# Reading the interface between a minibinder and an archaeal lipoate–protein ligase

The binder covers a patch of an archaeal lipoate–protein ligase where strands and loops run alongside a short stretch of helix. The surface mixes aromatic and aliphatic side chains with charged ones. All structures and binding outcomes here are computed, and none has been measured.

Target sequence: MEQKNGILSAEYKVKGGKLLRCTLRLDNDVISSIKITGDFFMYPEEKIESLEKILTDVEMSEEKVRRKINDFFNSNVQVVGAGSEDFVKLIMSVSSD

Starting binder, 70 residues: MKKKIFAGRLPFKDEDGNYRTAIAKIYLENGEVKSIKVRYDRPLTEEEKKKVEEKAKEMVERVKEALEEQ

Computed backbone of the complex, before any changes:
């Protein structure tokens, strides 16, 4: 019973018609790399990389992914175009194929 | 006087039809947009740049609204 490996991608449509995309690599059910793109903006500008970094080396489970994303949204960041649950749903959808 | 920079990762399609990601930055001064700048690992074509800029421009009003909530 075991681990998921490989490069997975997903898209998620946010309410209002905006699109989010991600591509991630799983090594034994752990996110080894992730890139998130879409119709969103962040302030301060360096936070655009912070979300991807905080999700790196995280086990691919809804609980752990949601916790990391909520921690990011509770930091000093403004995110325009998407909310925390939109990113959770996006990332968890990669395993649905 | 307040200067703020919002950044996003916006998709574009390259000449081979592959989706790529550029960084777009919206520069604001005192709540007004002064410029939008787009960066990628190589120079973007004018068509690519225009498409990324259009996506960023679509978000300007939302970005300005986010500033007003401060």
């Amino acid at each position: 019973m075991e681990q998921k490996n490989g490069i997975l991608s997903a898209e998620y449509k946010v309410k209002g018609g905006k699109l989010l995309r991600c591509t991630l690599r799983l090594d034994n059910d752990v996110i080894s790399s992730i890139k998130i793109t879409g119709d969103f903006f962040m302030y301060p500008e360096e936070k655009i990389e912070s979300l991807e970094k905080i999700l790196t080396d995280v086990e691919m489970s809804e609980e752990k992914v949601r916790r990391k994303i909520n921690d990011f949204f509770n930091s000093n960041v403004q995110v325009v175009g998407a909310g925390s649950e939109d990113f959770v749903k996006l990332i968890m959808s990669v395993s649905s194929d | 006087m307040k200067k703020k920079i919002f950044a996003g990762r916006l998709p574009f399609k390259d000449e081979d039809g592959n989706y790529r990601t550029a960084i777009a930055k919206i520069y604001l001064e005192n709540g007004e947009v002064k410029s939008i700048k787009v960066r990628y690992d190589r120079p973007l074509t004018e068509e690519e740049k225009k498409k990324v800029e259009e996506k960023a421009k679509e978000m300007v009003e939302r970005v300005k609204e986010a500033l007003e909530e401060q």

The binder's first strand makes backbone hydrogen bonds with target G38 and M42, while its two strands and helix gather around target F41. Each variant is built on the current lead, the best design so far, and compared with it.

## P11→W + M59→D

The P11→W + M59→D variant is predicted to be less able to bind the target. On the first strand, tryptophan reaches target L19, T37 and G38, where proline only grazed R21. On the helix, methionine lay against target D39, F41 and V80, while aspartate keeps F41 and pairs with K18. Putting charge beside a hydrophobic patch may cost more than the salt bridge returns, though either edit could be responsible.

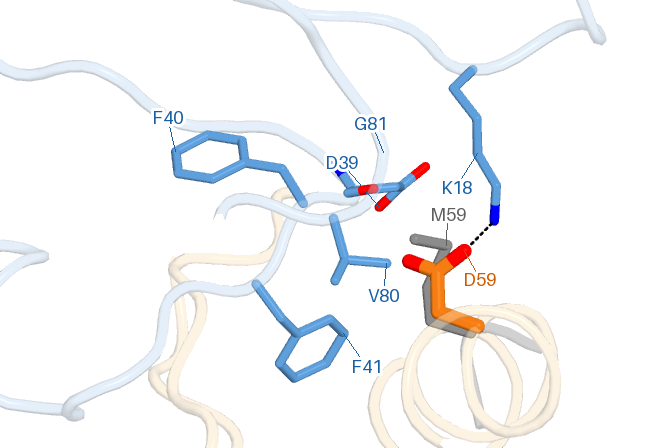
M59→D near target K18, D39, F41 and V80, with the old side chain gray, the new one orange and target residues blue. Throughout, dashed lines are the polar contacts of just the one model drawn; the description keeps to bonds found in a majority of the models.

## A66→H

For A66→H, the computed effect on binding is favorable. This helix position originally bonded to target Q78 through its backbone. Histidine also hydrogen-bonds to Q78 and adds contact with V80, so its polar ring plausibly suits a spot where an amide adjoins a hydrophobic side chain. This variant becomes the current lead.

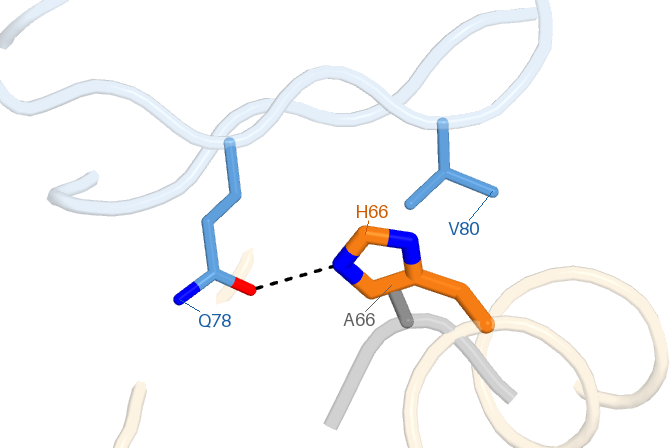
A66→H beside target Q78 and V80.

## G8→S + Y19→L

G8→S + Y19→L leaves a much weaker binder in the prediction. Glycine in the first strand only brushed target F40, F41 and I48, whereas serine bonds to the F40 backbone and meets F41. On the second strand, tyrosine hydrogen-bonded to target E11 and rested against L19 and R21, and leucine holds none of these. Both crowding at position 8 and the missing ring could contribute.

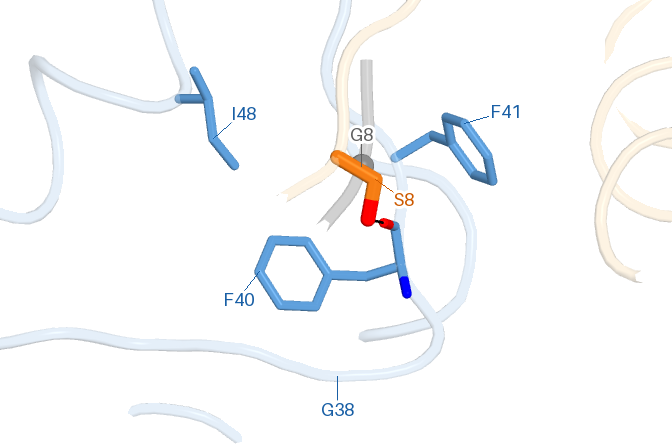
G8→S among target G38, F40, F41 and I48.

## M59→Y

With M59→Y, the binder is expected to hold the target far more loosely. Methionine fitted against target D39, F40 and F41. Tyrosine gains K18 and a hydrogen bond to D39, but loses F40, and binder K55 loses its close fit with D39. A flexible, nonpolar chain seems to suit this space better than a rigid ring.

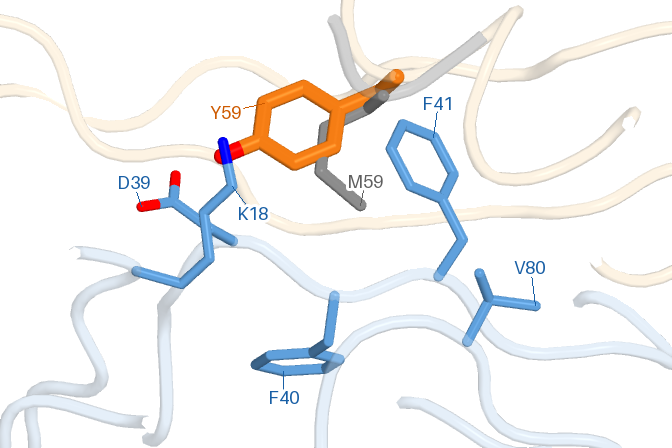
M59→Y near target K18, D39, F40 and F41.

## I5→L + Y19→P

The I5→L + Y19→P variant is modelled as less able to bind. Leucine touches target E45 just as isoleucine did. Proline gives up the tyrosine's contacts with target E11, L19 and R21, and binder K55 loses its salt bridge to D39. Proline is the likelier culprit, since it also removes a backbone hydrogen-bond donor from a strand.

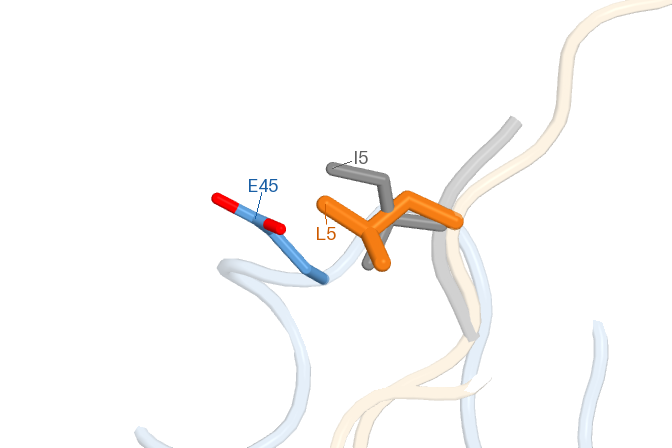
I5→L beside target E45.

## R9→Y

The predicted effect of R9→Y on binding is strongly unfavorable. Tyrosine preserves the first strand's backbone bond to target G38 and its contacts with T37 and I48, but merely touches E52, where arginine formed a salt bridge. That charge pair appears valuable even with the target's positive K35 nearby.

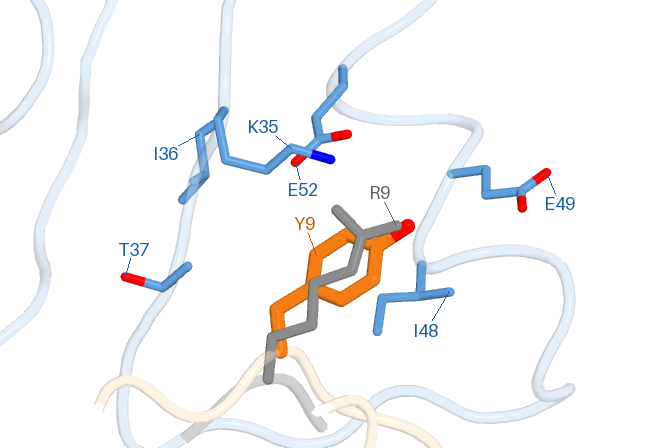
R9→Y near target K35, T37, I48 and E52.

## A7→V + L10→W

A7→V + L10→W is predicted to leave an equally good binder. Valine keeps alanine's backbone bond to target M42 and its contact with E45. Tryptophan, like leucine, lies against target F41, and adds a bond to the F40 backbone. The extra bulk on the first strand seems tolerated, but neither edit is retained.

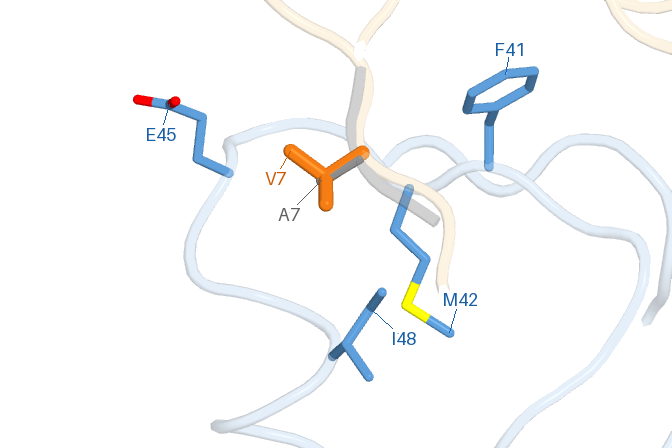
A7→V near target F41, M42, E45 and I48.

## G8→I + H66→M

Once G8→I + H66→M is introduced, predicted binding becomes far looser. The complex has no reliable arrangement, so new contacts cannot be read. Isoleucine may crowd the gap beside target F40 and F41, and methionine is poorly equipped to replace histidine's hydrogen bond to Q78.

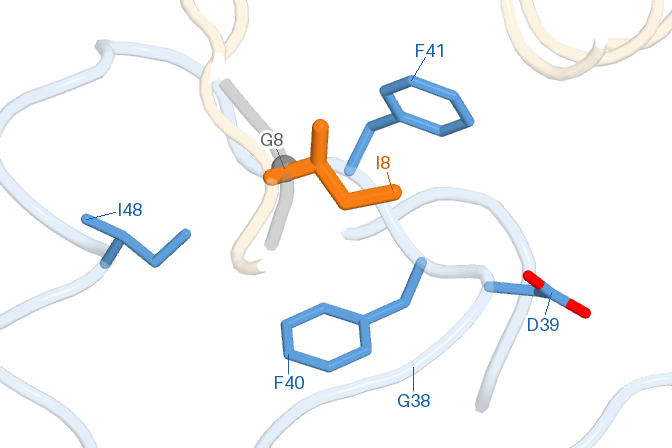
G8→I near target G38, F40, F41 and I48.

## I5→L + K55→Y

The I5→L + K55→Y variant is expected to be much less able to bind. Leucine again preserves contact with target E45. On the helix, tyrosine replaces lysine's salt bridge to target D39 with a hydrogen bond, and binder E58 loses its pairing with K18. Weaker charge pairing may explain the drop, but the leucine's share is unknown.

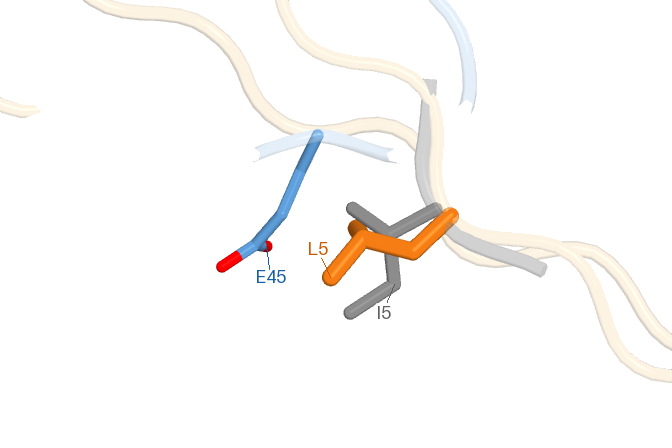
I5→L next to target E45.

## F6→I + H66→S

For F6→I + H66→S, the computed verdict on binding is strongly unfavorable. The first strand's phenylalanine spanned target F41, M42, Y43, Q78 and V80, of which isoleucine keeps only F41. Serine loses histidine's bond to Q78 and scarcely reaches V80. The binder shifts, breaking its backbone bond to target G38, perhaps because the smaller side chains no longer seat it.

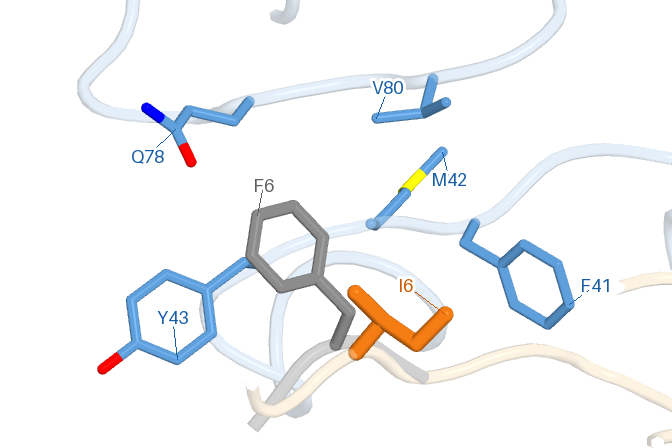
F6→I among target F41, M42, Y43, Q78 and V80.

## Y19→R + K25→A

Y19→R + K25→A leaves predicted binding strength about the same. Arginine drops tyrosine's contacts with target E11 and L19 but stays against R21, despite their like charges. Alanine removes the second strand's salt bridge to target E45. The contacts do not explain the neutral result, which suggests that neither original residue is indispensable. The current lead stays.

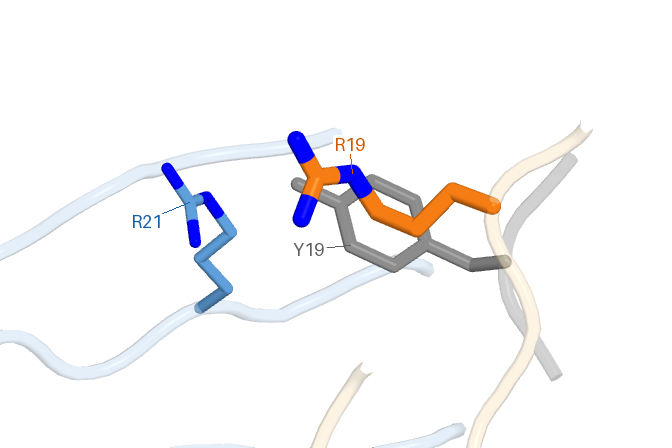
Y19→R beside target R21, with the old binder laid onto the new pose.

## E58→D + H66→L

With E58→D + H66→L, the binder is modelled as holding the target far more loosely. The shorter acid on the helix still pairs with target K18. Leucine touches target Q78 but loses histidine's hydrogen bond and its V80 contact, while binder V63 parts from F41. Losing histidine is the more plausible cause, though it is not isolated here.

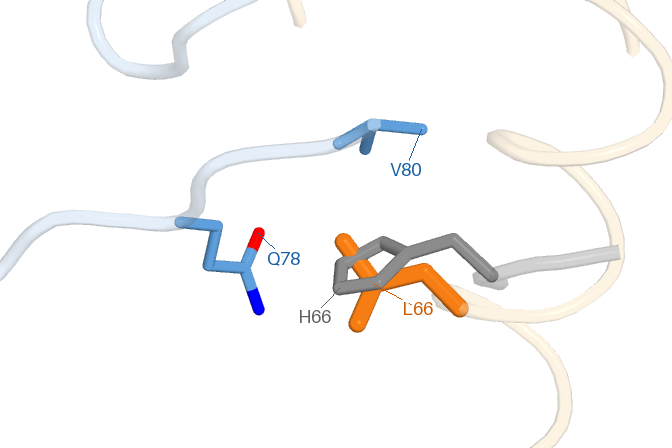
H66→L beside target Q78 and V80.

## V63→A

The V63→A variant is predicted to be less able to bind. From the helix, valine touched both target F41 and V80, but alanine reaches only F41. Binder L10 also loses F41, suggesting that the hydrophobic cluster loosens.

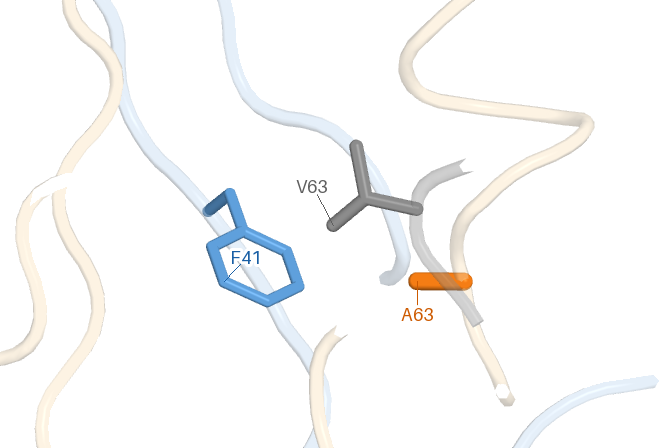
V63→A beside target F41, with the old binder laid onto the new pose.

## K2→R + K4→Q

The computed effect of K2→R + K4→Q on binding is favorable. In the opening loop, arginine grazes target Q78, where lysine had no lasting contact. Glutamine on the first strand lies against target Y43, as lysine did. These small differences do not explain the gain. Both edits enter the current lead.

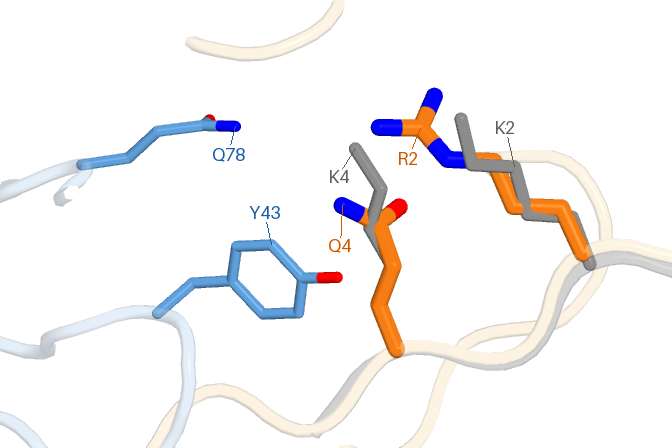
K2→R + K4→Q near target Y43 and Q78.

## R9→D + K55→R

R9→D + K55→R leaves a much weaker binder by prediction. Aspartate keeps the backbone bond to target G38 and gains a salt bridge to K35, but now faces E52 with a like charge. Arginine at 55 preserves lysine's pairing with target D39. As with R9→Y, losing the E52 salt bridge is a likely cause.

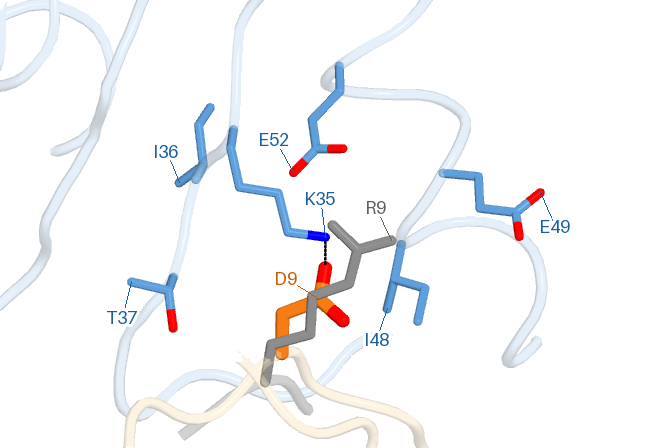
R9→D near target K35, T37, I48 and E52.

## A7→K + R62→V

Once A7→K + R62→V is adopted, the binder is expected to hold the target more tightly. Lysine keeps alanine's backbone bond to target M42 and contact with E45, while reaching I48 and pairing with E49. Binder R9 now pairs with E49 too. On the helix, valine removes arginine's like charge beside target K18 and adds contact with V80, although binder E58 loses its K18 salt bridge. Either edit could help, and both are retained.

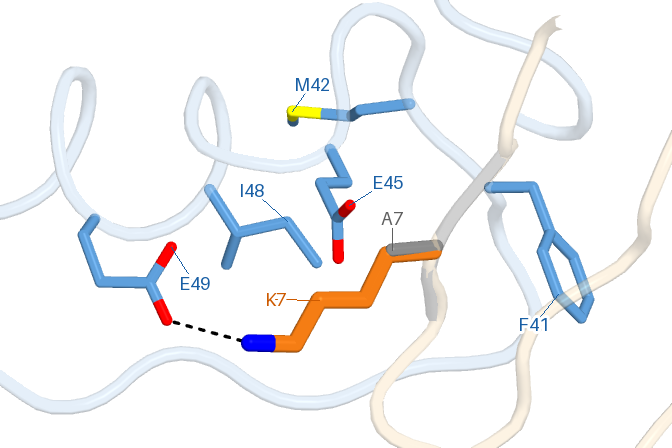
A7→K near target M42, E45, I48 and E49.

## What this target wants from a binder

The best design combines K2→R + K4→Q + A7→K + R62→V + A66→H. Its predicted binding is far better than the starting design's, and its interface is modelled with confidence.

Final binder: MRKQIFKGRLPFKDEDGNYRTAIAKIYLENGEVKSIKVRYDRPLTEEEKKKVEEKAKEMVEVVKEHLEEQ

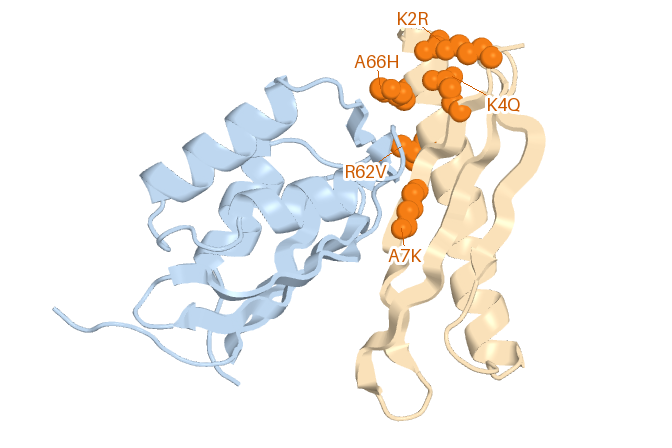
The final complex, with the target pale blue, the binder pale orange and side chains that differ from the start as orange spheres.

The predictions favor a first strand bonded to the backbone of target G38 and M42, with hydrophobic side chains around target F41 and V80. Binder F6 supplies a broad ring, M59 a flexible chain and V63 enough bulk to reach both. Histidine at 66 suits the boundary between target Q78 and V80.

Around this center, they favor complementary charge: binder R9 toward target E49 and E52, K7 toward E49, K55 toward D39, and a neutral residue at 62 beside K18. Support is firmest for R9, since the others changed only in pairs.

The predictions argue against removing the positive charge at binder position 9, placing an acid or aromatic ring at 59, or shrinking 63. More tentatively, they discourage shrinking F6, enlarging G8, replacing H66, or putting leucine or proline at 19.